Designing a minibinder against a cyanobacterial AIG2-like protein

Target, a gamma-glutamylcyclotransferase AIG2-like domain-containing protein from Cyanobacteriota (possibly one domain of it): MRVFVYGTLKPGEYNYQRYCQGKTIAEQSAIALGELFTLPVGYPALIPGEQPVRGFVLTFNDPQILADLDRLEGYSSQNPPNQNEYDRQQIEIWDEANRTLGFAWAYLMSRLQVERLGGVKIASGNWCYSPPLSS

Starting minibinder, 85 residues: SNLTAEEVLKIIFKRLGDILEENNLDTTKYEEAKEYFKKGKKIEAAESLAIAAAGQLPMEQKGKLVDLMDEFYLKVLGRPFSPAV

Backbone model:
């Protein structure tokens, strides 16, 4: 089971150690198409679009991980779409040489929810947590 | 934990306030959160605290604060604060 991550679950970001470390059997840098936003609350959102978004594909051998991620992302297949924080979708992903890696699960937000949360577009397509520089 | 959502929120206020003061960081959103809290608007207060912390804290200190924020959101909304995207 593969999940494309573009935010706090990326290796080196603060949720990776909490939810992924020691549980993945493979990790690889990857690219998806969309539009990437940073939210003032401190995490990103991905919406459908045509721009390159940089992240990682994480491979898990435990199917329970997807159910755990669904709870963390505020997603249930039993909810009306407008009650989910993120929606879970299969999306196509590519490597850095633009060769397809097939499909992976990803969590996307609606444009309306991004706007409601005050999202700011990330033109680079690469999100990271950026604390203030120390002097 | 056995704490109420309000008790968790008060701990978040205390910890973030101490960090902002010790590091002489911007308190604008922190003060807005206090006004929401006085009005009983706990979700709006928590969102303002999240904004006050975002981009200002070292990752280690942010990790501890995120744990408290997750606890608060789970008690009030049934989901964690920090989605695992």
């Amino acid at each position: 089971m593969r999940v494309f991550v573009y935010g706090t679950l990326k290796p080196g970001e603060y949720n990776y150690q909490r939810y992924c470390q020691g549980k993945t059997i493979a990790e690889q840098s990857a690219i998806a198409l969309g539009e990437l936003f940073t939210l003032p609350v401190g995490y990103p959102a991905l919406i459908p679009g045509e721009q390159p978004v940089r992240g990682f594909v994480l491979t898990f051998n435990d199917p329970q991980i997807l159910a755990d991620l669904d709870r963390l992302e505020g997603y249930s297949s039993q909810n009306p779409p407008n009650q989910n924080e993120y929606d879970r979708q299969q999306i196509e992903i590519w490597d850095e040489a633009n060769r397809t890696l097939g499909f992976a699960w990803a969590y996307l937000m609606s444009r309306l929810q991004v706007e409601r949360l005050g999202g700011v577009k990330i033109a680079s397509g690469n999100w990271c947590y950026s604390p203030p520089l120390s002097s | 934990s056995n704490l109420t959502a309000e008790e968790v929120l008060k701990i978040i206020f205390k910890r973030l306030g101490d960090i902002l003061e010790e590091n002489n960081l911007d308190t604008t959103k922190y003060e807005e959160a206090k006004e929401y809290f006085k009005k009983g608007k706990k979700i709006e207060a928590a969102e303002s605290l999240a904004i006050a912390a975002a981009g200002q804290l070292p990752m280690e200190q942010k990790g501890k604060l995120v744990d408290l924020m997750d606890e608060f959101y789970l008690k009030v909304l049934g989901r964690p604060f920090s989605p695992a995207v």

The binder's C-terminal tail, from Arg79 to Val85, lies in a pocket lined by target Tyr6 to Leu9, Asn15, Tyr43, Leu72, Glu73 and Tyr86. Binder helix 3 rests on target Pro40 and Val41, while helix 4 meets target Tyr14, Arg18 and Tyr129. All structures and outcomes here are computed rather than measured, so real binding may differ. Each mutant is built on the running best, initially the starting design.

1. In the A54T+P80R mutant, the binder's hold on the target is predicted to be weaker. Binder Ala54 only grazes target Pro40 to Gly42, while binder Pro80 lies against target Arg71 and Leu72. Arginine might loosen the tail and repel target Arg71, but the mutant has no reliable pose and the two changes cannot be separated.

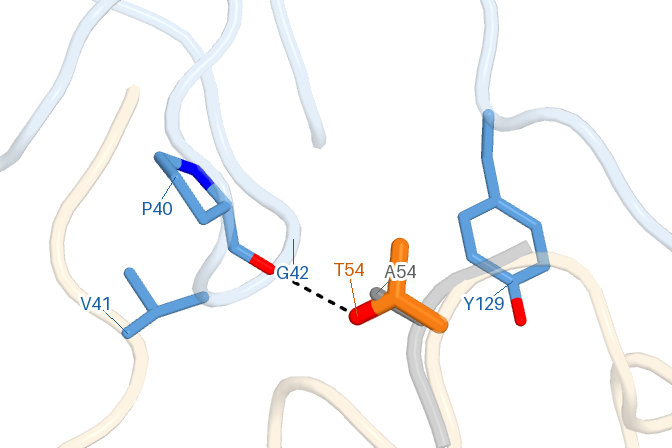
A54T beside target Pro40, Val41 and Gly42, with the old side chain gray, the new one orange and target residues blue. The close-ups each come from a single predicted structure, whose polar contacts are dashed; the text follows the consensus of the predictions, so the two can differ.

2. Judged against the running best, the A50L+P83V+A84W mutant's predicted hold is looser. Originally, binder Ala50 touches target Val41, and binder Pro83 and Ala84 sit among target Leu9, Tyr43, Leu72 and Glu73. Crowding by the larger side chains is plausible, though the new complex is too uncertain to show it.

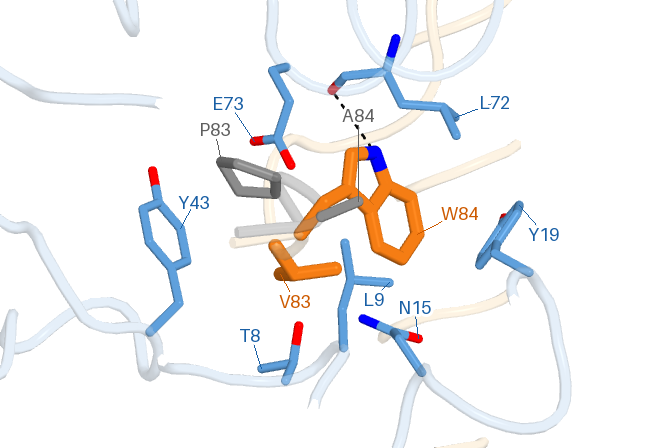
A84W and P83V among target Leu9, Tyr43, Leu72 and Glu73.

3. Change: F81I+V85M. Predicted effect on the binder's hold: much looser. Binder Phe81 covers target Val41 and Tyr43, and binder Val85 forms backbone hydrogen bonds with target Gly7, Thr8 and Leu9. Both sites are altered together, and no trustworthy structure shows which suffers.

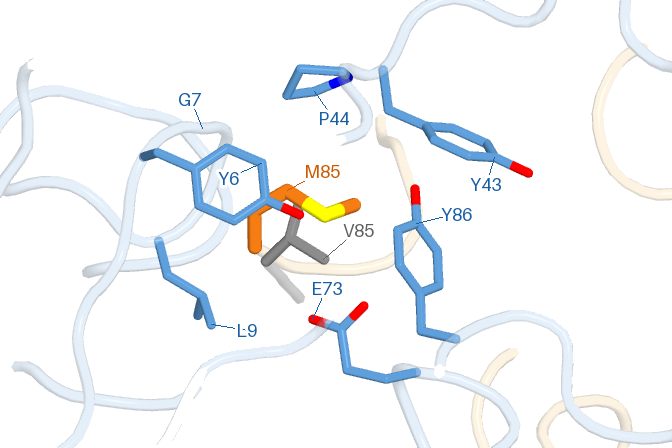
V85M near target Tyr6, Gly7, Pro44 and Tyr86.

4. Once A54T+G55N+A84P is made, the modelled interaction is strengthened. Binder Thr54 hydrogen bonds to the backbone of target Pro40 and Val41, which alanine's side chain cannot do, while binder Asn55, like the glycine before it, makes little contact. Binder Pro84 keeps target Leu9 and Leu72 and adds Asn15, Tyr19 and Leu69. Its ring probably fills the pocket and stiffens the tail, although no single change can take the credit. All three carry forward.

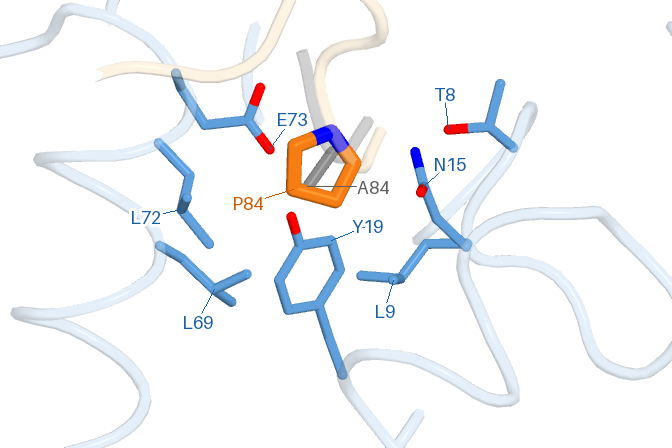
A84P among target Leu9, Asn15, Tyr19, Leu69 and Leu72.

5. For the L57S+D67G mutant, predicted affinity relative to the running best falls. Binder Leu57 only brushes target Pro132, but binder Asp67 hydrogen bonds to target Tyr14 and forms a salt bridge with Arg18. Glycine's lack of a side chain rules out that bridge and may destabilize helix 4, though the mutant cannot be placed with confidence.

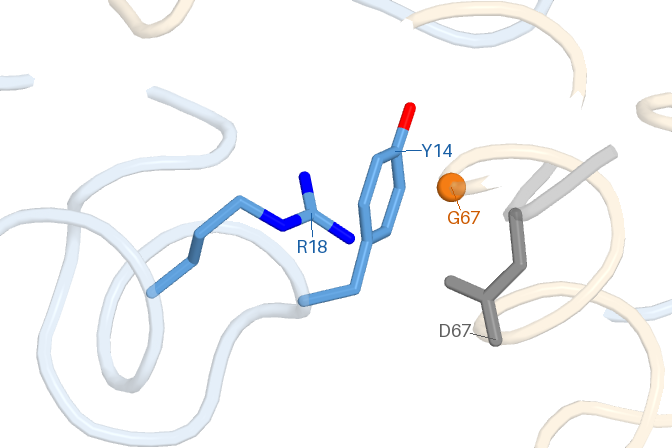
D67G beside target Tyr14 and Arg18.

6. In the D18E+M59L+F81M mutant, the computed hold is weaker. Binder position 18 makes no lasting contact either way, and binder Leu59 retains target Tyr129 while adding Ser130. Binder Met81 largely loses the phenylalanine's packing against target Val41 and Tyr43, suggesting, without isolating it, a preference for a flat ring.

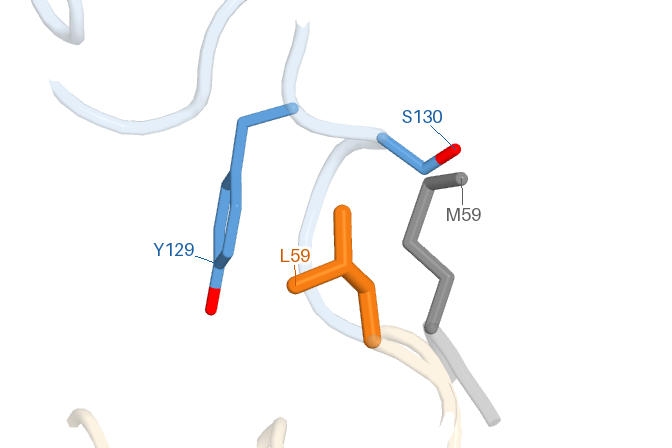
M59L beside target Tyr129 and Ser130.

7. Judged against the running best, the I51V mutant's predicted hold is neither firmer nor looser. Both side chains rest on target Pro40 and Val41, so the extra carbon of isoleucine seems dispensable. The binder keeps Ile51.

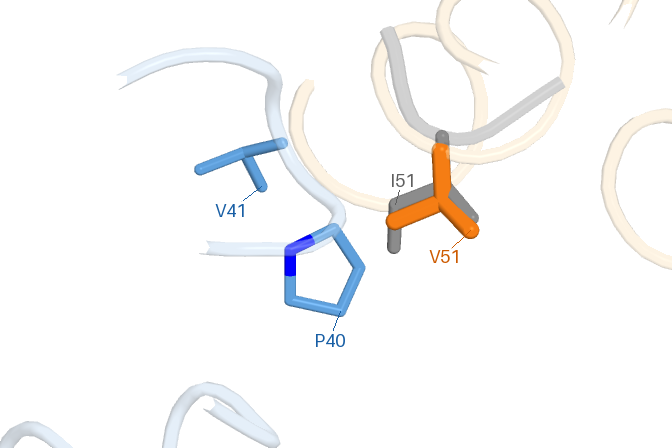
I51V beside target Pro40 and Val41.

8. Change: N55M+S82F. Expected effect on the binder's hold: tighter. Binder Phe82 gives up serine's side-chain hydrogen bond to target Asn15 but keeps the backbone one, and it reaches target Thr8, Tyr14, Tyr43 and Tyr129. Binder Met55, like asparagine, merely skims target Leu133. Burying a ring among tyrosines is the likelier cause, and both changes carry forward.

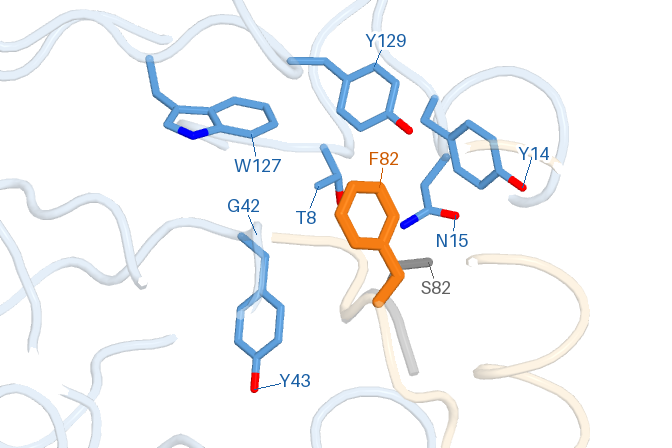
S82F among target Thr8, Tyr14, Asn15, Tyr43 and Tyr129.

9. Once F82Y+V85I is made, the predicted interaction is roughly preserved. Binder Tyr82 keeps target Tyr14 and Tyr43, trading Thr8 and Tyr129 for Gly42. Binder Ile85 meets target Tyr6, Pro44 and Tyr86 as valine does, with rearranged backbone hydrogen bonds. This conservative pair appears tolerated but is not kept.

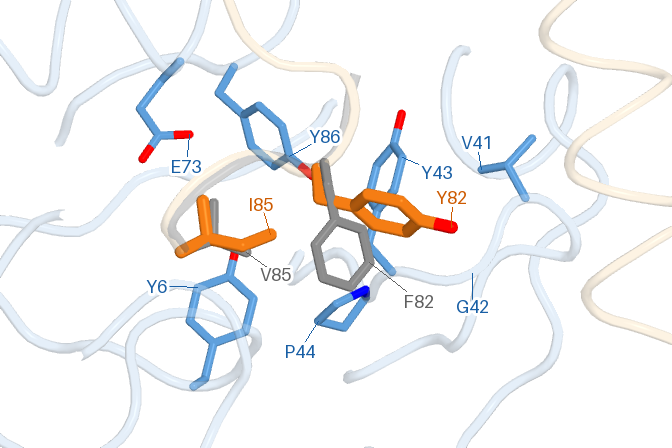
V85I and F82Y near target Tyr6, Gly42, Tyr43, Pro44 and Tyr86.

10. For the K62F mutant, predicted affinity rises sharply. On binder helix 4, Lys62 scarcely reaches target Tyr129, whereas phenylalanine packs against it. Binder Thr54 also gains contact with that tyrosine, while binder Phe82 loses it. An aromatic ring presumably covers this surface better than a flexible, charged chain. This mutant becomes the running best.

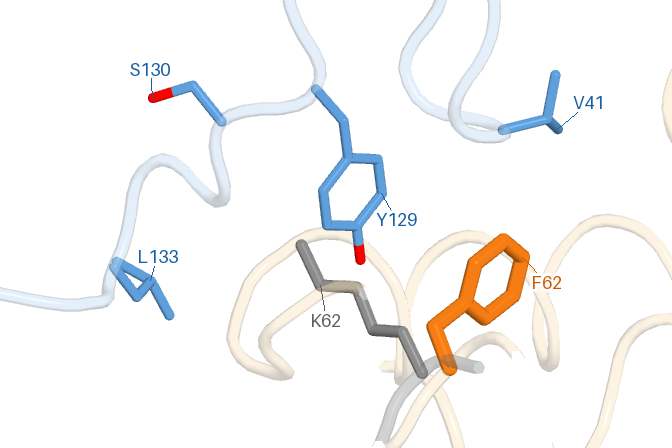
K62F near target Val41, Tyr129 and Ser130.

11. In the V85M mutant, the predicted hold is much weaker. The binder's last residue still touches target Tyr6, Pro44 and Tyr86, but its backbone exchanges hydrogen bonds with target Thr8 and Leu9 for ones with Tyr6 and Glu73. Isoleucine in mutant 9 shifts similarly yet keeps a bond to target Thr8, so a compact, beta-branched side chain may seat the terminus better.

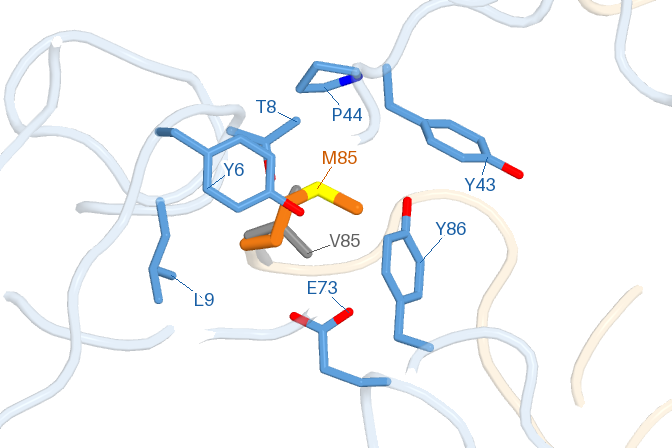
V85M among target Tyr6, Thr8, Leu9, Glu73 and Tyr86.

12. Judged against the running best, the D70L mutant's modelled hold is far looser. Binder Asp70, on helix 4, forms a salt bridge with target Arg18, whereas leucine offers only a glancing contact with target Tyr19. Binder Phe81 also leaves target Val41 and Tyr43. The charge pair may therefore help position the binder as well as attract it.

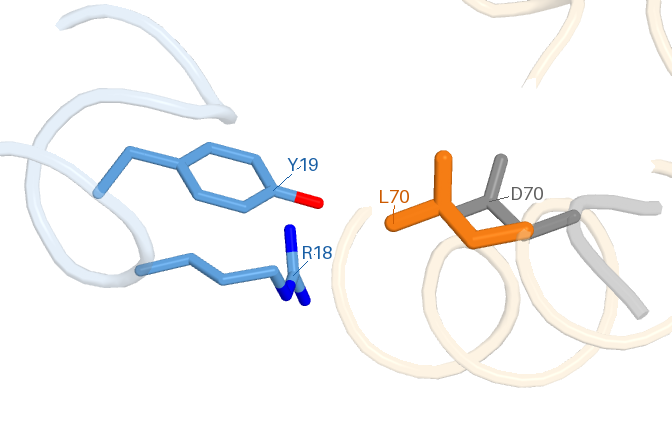
D70L beside target Arg18 and Tyr19.

13. Change: M55F. Predicted effect on the binder's hold: much looser. In the running best, binder Met55 on helix 3 now lies against target Pro132 and Leu133, with a backbone hydrogen bond to the latter. Phenylalanine engages target Tyr129 and Ser130 instead, and contacts shift along both binder helices. A rigid ring apparently cannot fit where flexible methionine does.

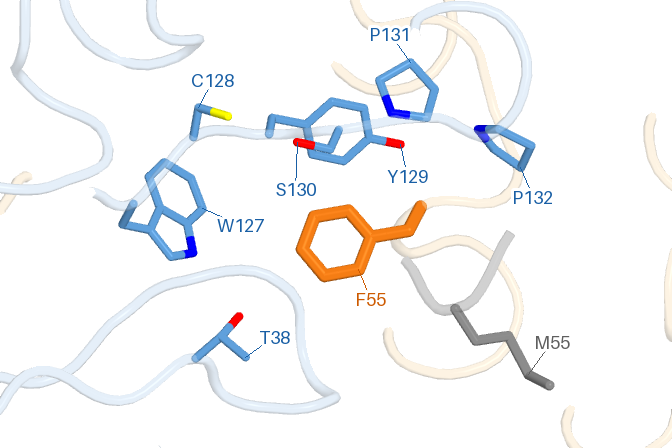
M55F near target Tyr129, Ser130 and Pro132, with the old binder overlaid on the new pose.

14. Once M55F+R79K+P84N is made, the predicted interaction is severely undermined. Binder Phe55 again moves to target Tyr129, and binder Lys79 loses arginine's salt bridge to target Glu85. Binder Asn84 hydrogen bonds to target Asn15 and Glu73 but gives up Leu72. Since M55F alone is very costly, the effect of the other two remains unknown.

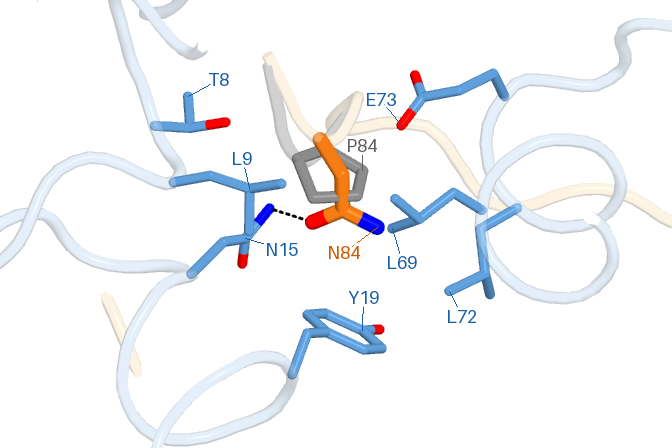
P84N among target Leu9, Asn15, Tyr19, Leu72 and Glu73.

15. For the M59I mutant, expected affinity stays about level. Either side chain on binder helix 4 contacts target Tyr14 and Tyr129, suggesting that this hydrophobic contact accepts different shapes. The binder keeps Met59.

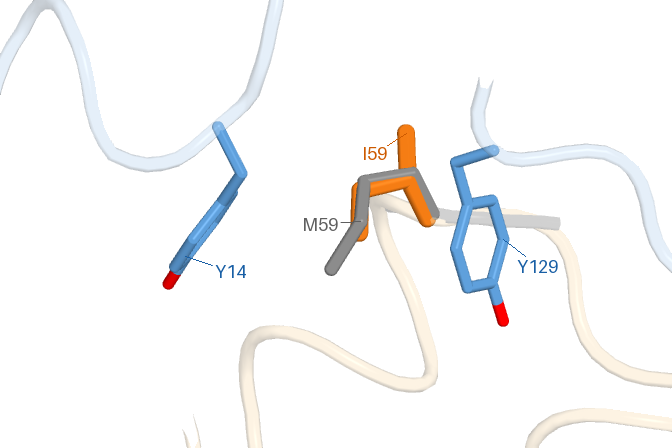
M59I beside target Tyr14 and Tyr129.

16. In the I51Y mutant, the predicted hold is essentially unchanged. Tyrosine keeps target Pro40, but both it and binder Thr54 lose their packing against target Val41. The contacts do not explain why this costs so little. The change is not kept.

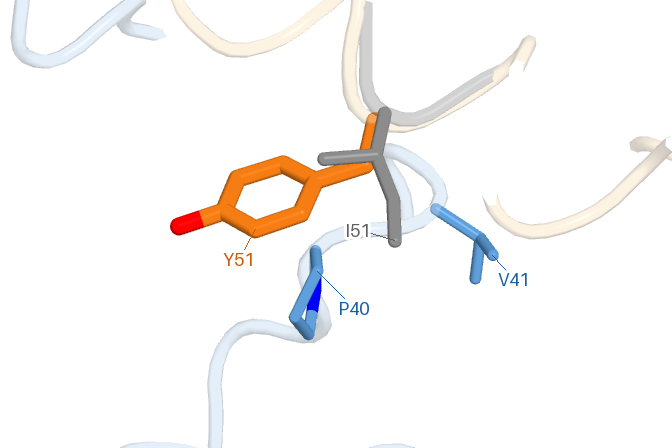
I51Y beside target Pro40 and Val41.

17. Judged against the present running best, I51V again gives a predicted hold neither firmer nor looser. Valine preserves the contacts with target Pro40 and Val41, consistent with a permissive position, and binder Ile51 stays.

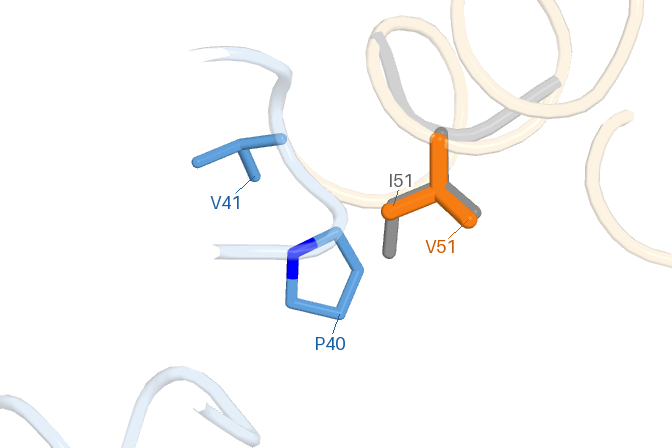
I51V next to target Pro40 and Val41.

18. Change: M55Y+L57V+F81P. Computed effect on the binder's hold: much looser. Binder Tyr55 leaves target Pro132 and Leu133 for hydrogen bonds with Thr38, Trp127 and Tyr129. Binder Val57 keeps leucine's backbone bond to target Tyr129, while binder Pro81 loses target Val41 and Tyr43. Either the ring added at 55 or the aromatic ring lost at 81 could outweigh the new bonds.

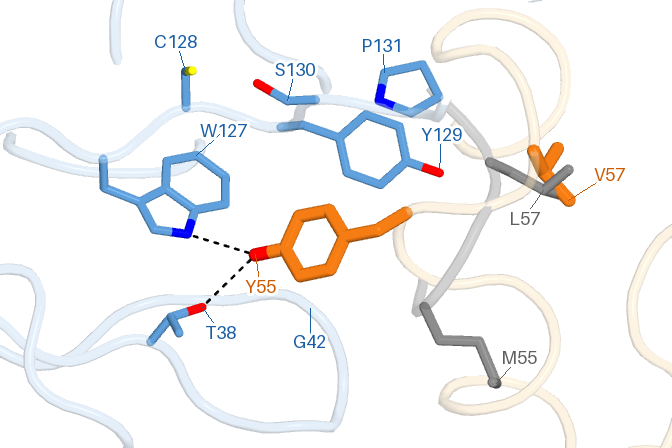
M55Y and L57V near target Thr38, Trp127 and Tyr129, with the old binder overlaid on the new pose.

The overall best is mutant 10, which carries A54T+G55M+K62F+S82F+A84P relative to the start and is predicted to bind far better: SNLTAEEVLKIIFKRLGDILEENNLDTTKYEEAKEYFKKGKKIEAAESLAIAATMQLPMEQFGKLVDLMDEFYLKVLGRPFFPPV

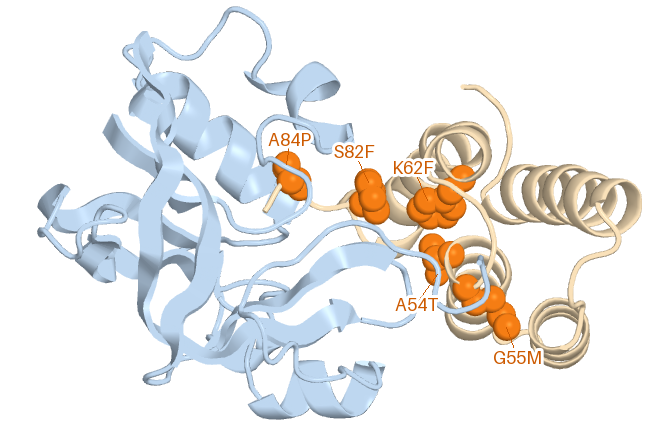
The final complex, with the target pale blue, the binder pale orange and side chains that differ from the start as orange spheres.

The predictions favor a binder tail that fills the pocket with rings and ends compactly. Binder Phe81 covers target Val41 and Tyr43, an aromatic residue at 82 sits by target Tyr14 and Tyr43, and proline at 84 meets the target's leucines. Valine, or perhaps isoleucine, at binder position 85 hydrogen bonds through its backbone to the target loop around Gly7.

On the binder's helices, they favor phenylalanine at 62 against target Tyr129, the clearest single gain, and aspartate at 70, and probably 67, facing target Arg18. Threonine at binder position 54 offers a hydroxyl to the target backbone, and methionine suits 55. Binder positions 51 and 59 accept some hydrophobic variation.

The predictions argue most directly against phenylalanine at binder position 55, methionine at 85 and leucine in place of the acid at 70. Tyrosine at 55, arginine at 80, tryptophan at 84 and non-aromatic residues at 81 also look unfavorable, though that evidence comes only from combined changes.